Mutating a nanobody against 5-formyltetrahydrofolate cyclo-ligase

A phenylalanine stood out from a helix of the target, 5-formyltetrahydrofolate cyclo-ligase from a Tissierellia bacterium. Beside it lay a glycine-containing loop, acidic side chains and a hydrophobic patch on nearby strands. The binder was a 123-residue nanobody. Nothing was measured in the lab: every structure and outcome here was computed.

Target sequence: MSQNEKKTIRQQILEKRGKFFVTEDVEQASCVIMNRLKDEPAYQQAQTIMCFISFGTEVDTHQFIKQALHEGKRILVPYIASKKDGMKTSEIKDFSELEIGYFNILTPKSDYLRLTEERPDLVIVPGVAFSKDGYRIGYGGGFYDRYLGDQTDPSPRIAIGFQLQVVEQVPVEPFDIAVDKLITEQTVYTFAGQEAD

Starting nanobody: QVKLEESGGGSVQAGGSLRLSCAASGHIYGPYAMGWFRQVPGKEREGVARILIGTDITWYADSVRDRFTISQDNAKNTVYLQMNSLKLEDTAIYYCTLKASHGIDPSEKRYVWGQGTQVTVSS

This is the structural model for those sequences.
């Protein structure tokens, strides 16, 4: 059930996201999402934010990262040296410190690599599909579940995605980590345990 | 900088066919779409067709679906618009466009526009 079902959902959603890119105003949708993110108390209170560098047809994080740096936020970005080593984080101080790396994905230039184990005040979480109970299907590496699961003092976790990426259910494995909120261009989902208190 | 070179177009009788082409040059990182908008003088531009480069994912305006076909030759960084069963209402200036997934370095712009190619359909 789980492995083939995840692949099927991933493929279907990636196709929908590609269709969205060619048919709709993706830039405006990303802007709406980011404006909603900036209105969140978790964002407003955070000094250090871990945020993925968007690629492909994802919600665009590039301008958000630039704006957050300009506002004086500290930004940690994912760094993956190998699958074996998992995902680490590196602090960037300017978007120009990034270069195109493996698989045509932006990564810190070697001269600007600032690896850290610092706990961020907020983690912005990517995904391919998101369930209405706060779980997600990623790109297949398990990097975010491992990174979040390794936090002894969990950071707030806000996922961002387009509404088309929301599905009723995703397969959930032991140790999969739910997010606290999901922001789309249509709404903000708050999941149990975050806002109920 | 990313540049678009357009070719094709011209005049044809209703029911005829034309093929437009558009070649992109320059460096574009990340996914991008190419396609056409068209503009009748005095009206707003409207989308015609788009393709996400490197995939089968296409979009067509309802007015051209089943008559127009967009295709790609990735070796030449070129897209083609095959326009069949042309109607008088297809008369317009056709603009090649490139839509990048992220800002195009260094200008941060996401769209590149060609100069436009006149297509005229006569009865």
């Amino acid at each position: 059930m789980s492995q083939n079902e995840k692949k099927t959902i991933r493929q279907q959603i990636l196709e929908k996201r590609g269709k969205f890119f060619v048919t709709e105003d993706v830039e405006q949708a990303s802007c709406v999402i980011m404006n909603r993110l900036k209105d969140e108390p978790a964002y407003q209170q955070a000094q250090t934010i871990m945020c993925f560098i968007s690629f492909g047809t994802e919600v665009d994080t590039h301008q958000f990262i630039k704006q957050a740096l300009h506002e004086g936020k500290r930004i940690l970005v994912p760094y993956i040296a190998s699958k074996k080593d998992g995902m680490k984080t590196s602090e960037i101080k300017d978007f120009s410190e990034l270069e195109i790396g493996y698989f045509n994905i932006l990564t810190p230039k070697s001269d600007y690599l600032r690896l850290t184990e610092e706990r961020p005040d907020l983690v912005i979480v990517p995904g391919v599909a998101f369930s209405k109970d706060g779980y997600r299907i990623g790109y297949g590496g398990g990097f975010y579940d491992r990174y979040l699961g390794d936090q002894t003092d969990p950071s707030p976790r806000i996922a961002i995605g387009f509404q088309l990426q929301v599905v009723e259910q995703v397969p959930v494995e032991p140790f999969d980590i739910a997010v606290d909120k999901l922001i789309t261009e249509q709404t903000v989902y708050t999941f149990a345990g975050q806002e109920a208190d | 900088q990313v540049k678009l070179e357009e070719s094709g177009g011209g005049s044809v009788q209703a029911g005829g066919s034309l093929r437009l082409s558009c070649a992109a040059s320059g460096h574009i990182y990340g996914p991008y779409a190419m396609g056409w908008f068209r503009q009748v003088p005095g009206k707003e531009r409207e989308g015609v067709a788009r393709i996400l480069i490197g995939t089968d994912i296409t979009w067509y305006a309802d007015s051209v679906r089943d008559r127009f076909t967009i295709s790609q030759d990735n070796a030449k960084n070129t897209v083609y618009l095959q326009m069949n069963s042309l109607k008088l209402e297809d008369t317009a200036i056709y603009y090649c466009t490139l839509k990048a997934s992220h800002g195009i370095d260094p200008s941060e712009k996401r769209y590149v526009w060609g100069q436009g190619t006149q297509v005229t359909v006569s009865s």

Numbering runs sequentially along each chain, without an antibody scheme. That phenylalanine, the target's Phe21, was touched by all three of the nanobody's binding loops, through Ala33 in CDR1, Leu52 in CDR2, and Lys99 and Ser101 in CDR3. Each candidate was made by mutating the best design so far, initially the starting nanobody, and was compared with it.

Per the model, the first candidate, Glu108Trp in CDR3, probably impaired recognition of the target. The glutamate had formed a salt bridge with the target's Lys66 and a hydrogen bond to its Gln63, whereas tryptophan found no lasting contact. A large aromatic ring seemed a poor match for these polar partners.

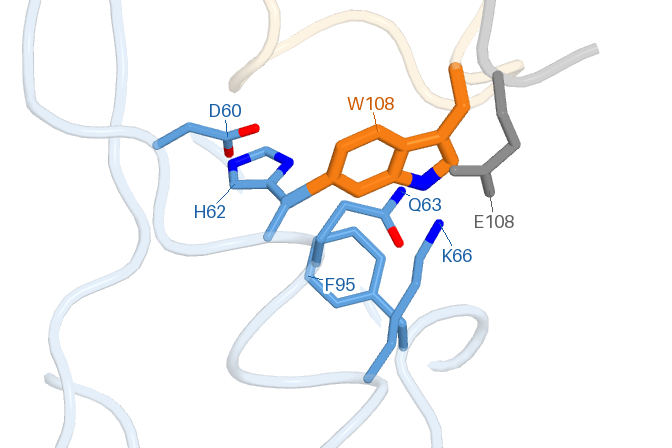
Glu108Trp near the target's His62, Gln63 and Lys66, with the old side chain gray, the new one orange and target residues blue. Only one of the repeated predictions is pictured each time, with dashes for its possible hydrogen bonds; the discussion ignores those that don't recur across predictions.

The predicted effect of Tyr29Phe in CDR1 together with Glu108Leu was a reduction in binding. Tyr29 had rested against the target's His62, Ile100 and Leu106, but phenylalanine kept only Ile100. Leucine lost the polar contacts of Glu108. The binder's His102 gained a hydrogen bond to the target's Gly56 backbone, apparently too little to compensate. Either mutation could have been responsible.

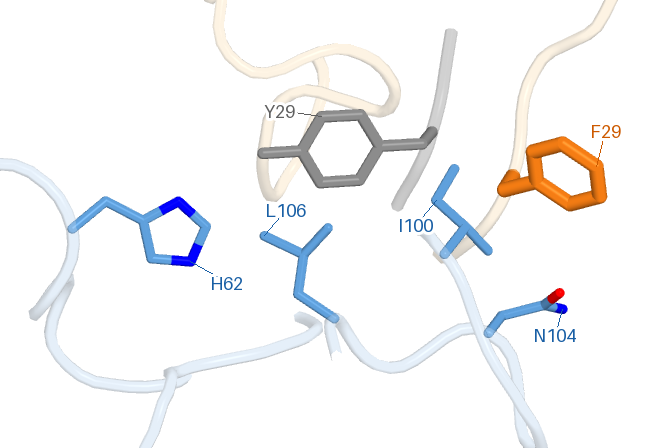
Tyr29Phe with the target's His62, Ile100, Asn104 and Leu106.

With Arg50Tyr in CDR2, modelled binding weakened. Arginine had both lain against the target's Val22 and hydrogen-bonded to its backbone. Tyrosine kept only the packing, perhaps because a rigid ring could not reach the backbone as a flexible chain had. Elsewhere, the binder's Tyr29 lost the target's Leu106, and its Glu108 lost Gln63.

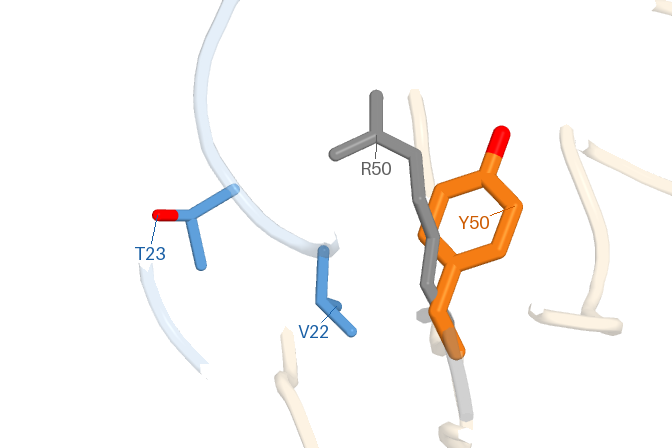
Arg50Tyr beside the target's Val22 and Thr23.

According to the model, Arg50Lys with Glu108Gln probably left recognition intact. Lysine, also long and positive, reproduced both interactions with the target's Val22, although the binder's Trp59 slipped off that residue. Glutamine made no persistent contact, which suggested that the salt bridge at 108 was dispensable and that the earlier tryptophan had cost something more than that bond. With no gain, the starting design was retained.

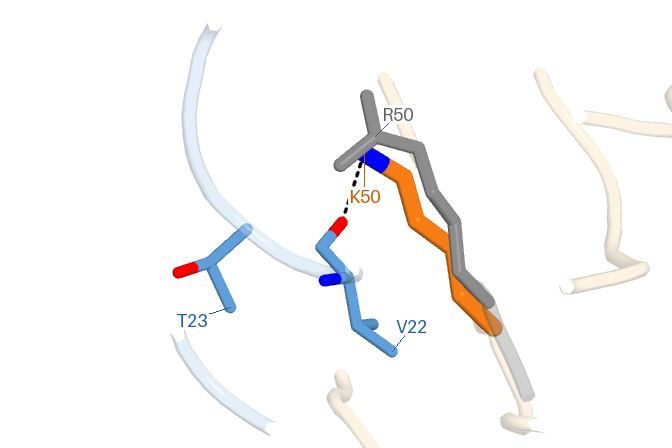
Arg50Lys beside the target's Val22 and Thr23.

The computed effect of Tyr32Ala in CDR1 was neutral. Both residues only grazed the target's Phe21, so the ring had probably contributed little. The binder's Leu52 picked up the target's Val22, while its Arg110 stopped packing against Glu27. This mutation was not kept.

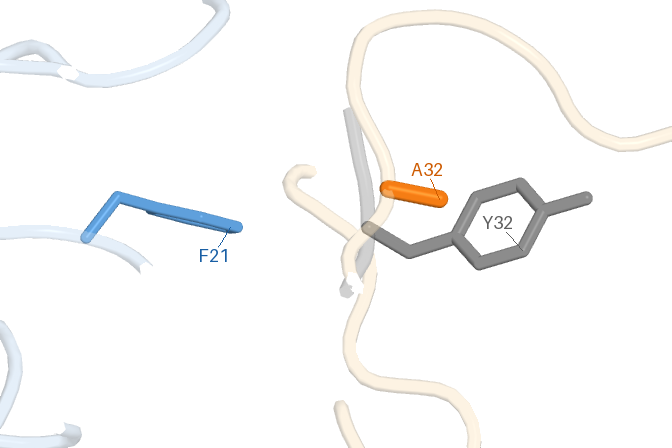
Tyr32Ala near the target's Phe21.

With Pro31Leu in CDR1 and Tyr111Asp in CDR3, predicted binding improved. Leucine lay against the target's Gly56, as proline had, and neither residue at 111 held a steady contact. The new interaction appeared nearby, a hydrogen bond from the binder's Tyr29 to the backbone of the target's Asn104. Removing proline may have let CDR1 settle differently, but neither mutation was tested alone. Both were carried forward in the new best design so far.

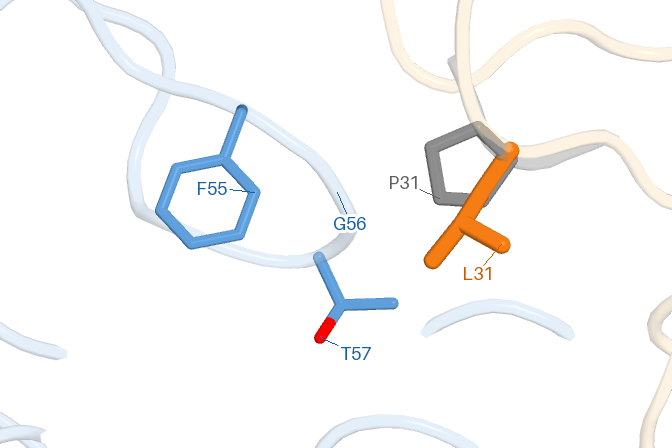
Pro31Leu with the target's Phe55, Gly56 and Thr57.

The model indicated that Ile57Glu in CDR2 probably impaired recognition severely. Isoleucine had lain along the target's helix against Glu15, Gly18 and Lys19. With glutamate, the nanobody could not be placed reliably, so there were no new contacts to read. Plausibly, a charge close to Glu15 was unwelcome where a hydrophobic side chain had covered the flat surface at Gly18.

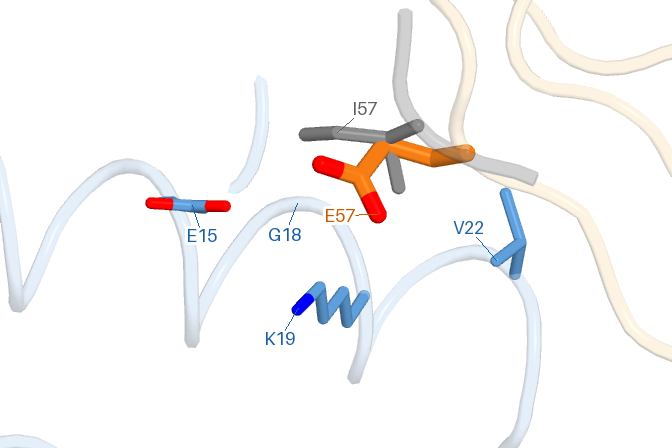
Ile57Glu with the target's Glu15, Gly18, Lys19 and Val22.

Judged against the best design so far, Tyr29Ser reduced predicted binding. Tyrosine had packed against the target's Ile100, Asn104 and Leu106 and bonded to the Asn104 backbone. Serine offered a hydroxyl too, but was evidently too short, merely brushing Ile100. The binder's Thr58 and Ser101 also lost hydrogen bonds, to the target's Lys19 and Gly56 respectively.

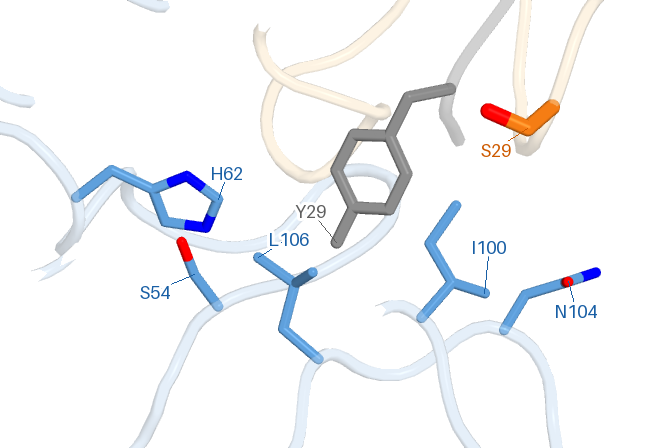
Tyr29Ser with the target's Ile100, Asn104 and Leu106.

With Thr58Tyr in CDR2 and His102Thr in CDR3, computed binding weakened. The backbone hydrogen bond from position 58 to the target's Lys19 disappeared. Histidine had hydrogen-bonded to the target's Ser54 and nestled against Phe55, Gly56 and His62, a space the smaller threonine hardly reached into. The binder's Tyr29 also lost its Asn104 bond, while Arg110 gained one to His62. The histidine looked like the larger loss, though the pairing left that unproven.

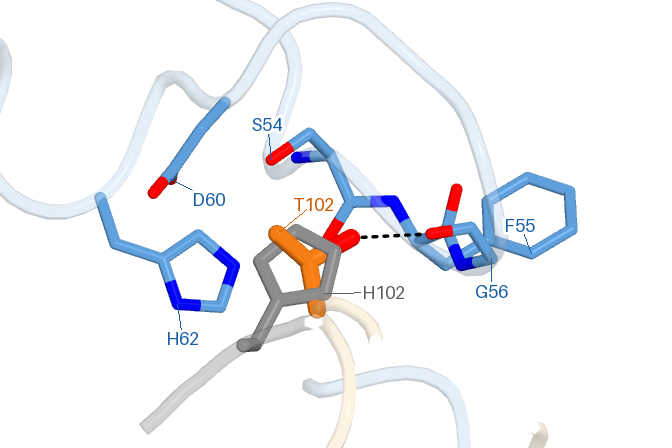
His102Thr with the target's Ser54, Phe55, Gly56 and His62.

Per the model, Tyr29Phe, this time alone, probably impaired recognition. Removing just the hydroxyl cost the hydrogen bond to the target's Asn104 and the packing on Asn104 and Leu106, leaving only Ile100. Taken with the serine result, this suggested that the position needed both the ring's reach and its polar tip.

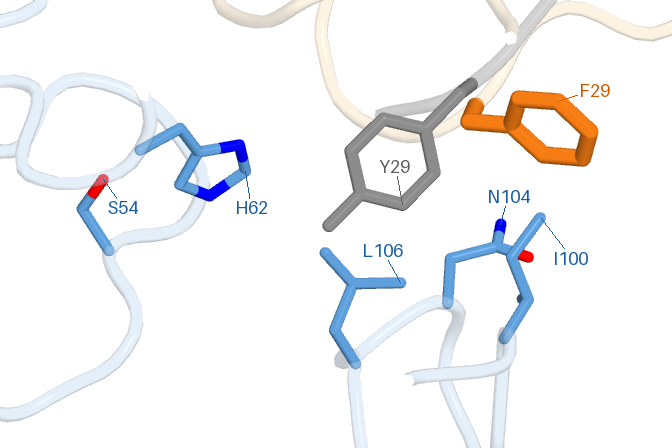
Tyr29Phe with the target's Ser54, His62, Ile100, Asn104 and Leu106.

The predicted effect of Ala33Val in CDR1 with Ala100Tyr in CDR3 was a large reduction in binding. Valine kept the target's Phe21 and added Val22, while tyrosine, like the alanine before it, scarcely met Phe21. The binder's Lys99, however, stopped packing on Phe21, and Tyr29 lost Leu106 and its Asn104 bond. Extra bulk from either mutation may have displaced the loops, outweighing the new contacts His102 made.

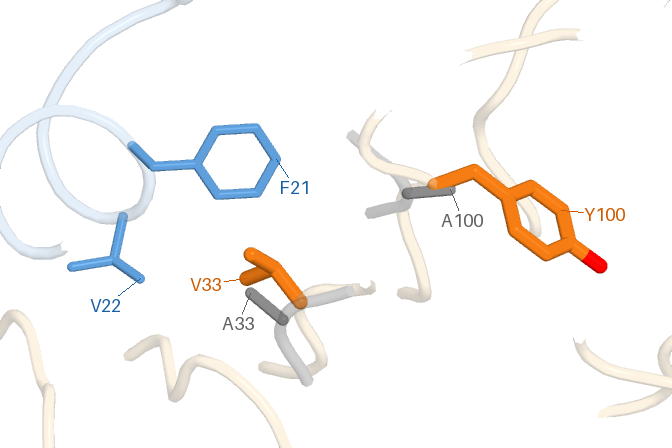
Ala33Val and Ala100Tyr with the target's Phe21 and Val22.

With Trp59Gln in CDR2 and Lys99Tyr in CDR3, modelled binding weakened sharply. Position 59 still touched the target's Thr23, and position 99 still touched Phe21. Elsewhere, the binder's Tyr29 gained the target's Phe55, and Ser101 lost its bond to the Gly56 backbone. These modest shifts did not explain so large a drop, although losing a positive charge near the target's acidic Glu24 and Glu27 may have contributed.

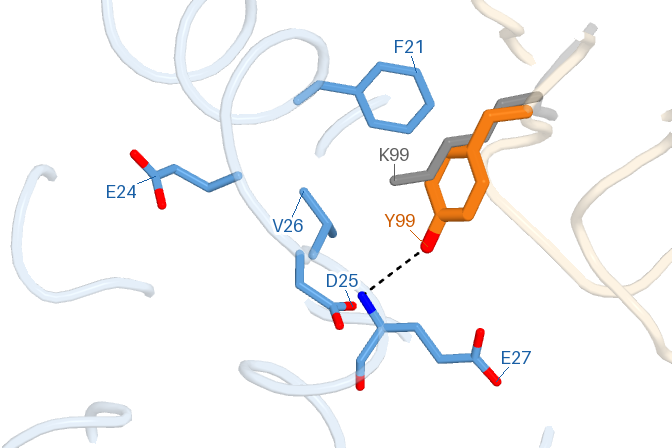
Lys99Tyr with the target's Phe21, Glu24, Asp25, Val26 and Glu27.

In the model, Gly103Val in CDR3 probably enhanced recognition. Neither residue made lasting contact with the target, and the binder's Ser101 even lost its hydrogen bond to the target's Gly56, so the contacts did not account for the gain. Valine allows fewer backbone shapes than glycine and may have steadied the loop. This candidate became the best design so far.

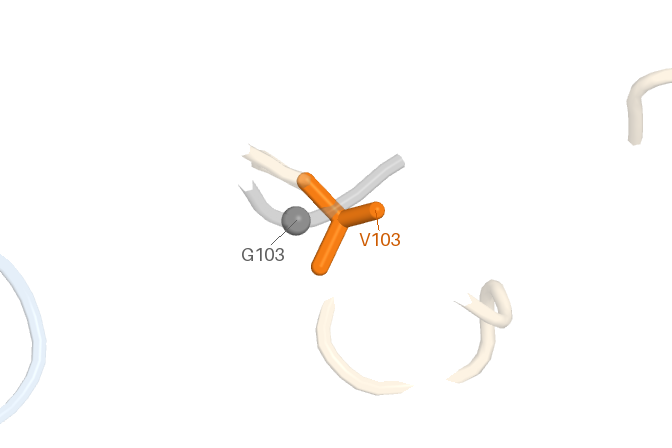
Gly103Val, with no target residue near enough to be drawn.

The computed effect of Leu52Ile in CDR2 was a reduction in binding. Isoleucine kept the target's Gly18 and Phe21 and added Val22. The binder's Leu31 also gained the target's Phe21 and Thr57, while Ile57 lost Glu15. Additional contacts thus did not guarantee a better design. Branching closer to the backbone may have shifted how CDR2 sat on the helix.

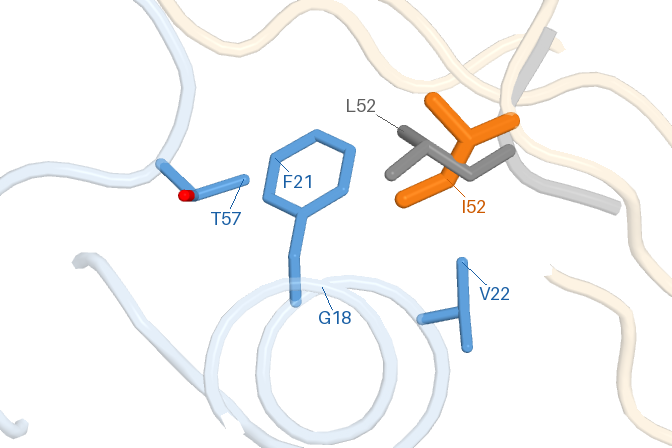
Leu52Ile with the target's Gly18, Phe21, Val22 and Thr57.

With Ser101Trp in CDR3, predicted binding weakened greatly. Serine had fitted against the target's Phe21 and Gly56. Tryptophan kept Phe21, left Gly56, spread across Val26, Glu27, Ser30, Thr57 and Asp60, and hydrogen-bonded to the Glu58 backbone. That wider footprint may have reflected crowding, with the ring intruding on the acidic residues that paired with the binder's Arg110.

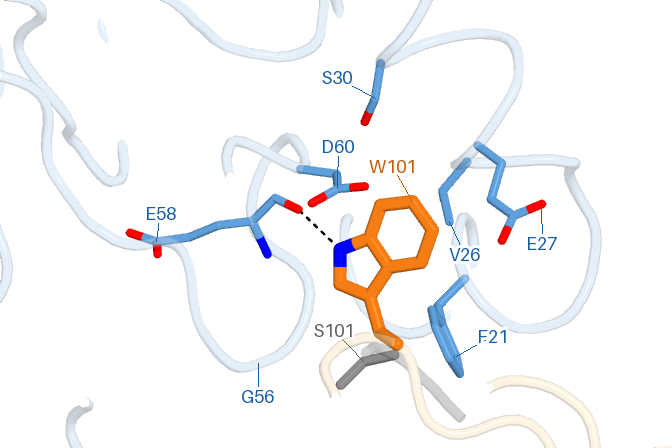
Ser101Trp with the target's Phe21, Val26, Glu27, Ser30, Gly56, Glu58 and Asp60.

The best design overall carried Pro31Leu, Gly103Val and Tyr111Asp. It ranked far above the starting nanobody, and its interface was predicted with confidence.

Final nanobody: QVKLEESGGGSVQAGGSLRLSCAASGHIYGLYAMGWFRQVPGKEREGVARILIGTDITWYADSVRDRFTISQDNAKNTVYLQMNSLKLEDTAIYYCTLKASHVIDPSEKRDVWGQGTQVTVSS

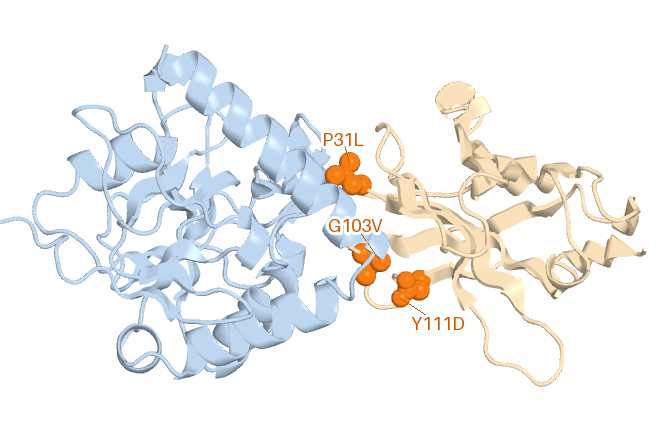
The whole final complex, with the target pale blue, the binder pale orange and side chains that differ from the start as orange spheres.

The predictions favored a close fit around the target's Phe21, provided by the binder's Ala33, Leu52, Ser101 and Lys99, the last also bonding to the backbone of Phe21 and Glu24. Along the same helix, they preferred hydrophobic Ile57 over the target's Gly18 and a long, positive side chain at binder position 50 beside Val22. Tyr29 supplied a ring for the target's Ile100 and a hydroxyl for its Asn104. His102 against the target's Ser54 loop, Trp59 on Thr23, and Arg110 in salt bridges with Glu27 and Asp60 completed the core, although none was tested alone.

The gains came with leucine at binder position 31 and aspartate at 111, introduced together, and valine at 103, possibly through loop shape. Asp111 ended up near the target's like-charged Glu27, so its own value remained uncertain. Above all, the predictions disfavored glutamate at binder position 57 and bulky substitutions around Phe21. They also argued against trimming Tyr29, swapping Leu52 for isoleucine, and placing tyrosine at 50 or tryptophan at 108.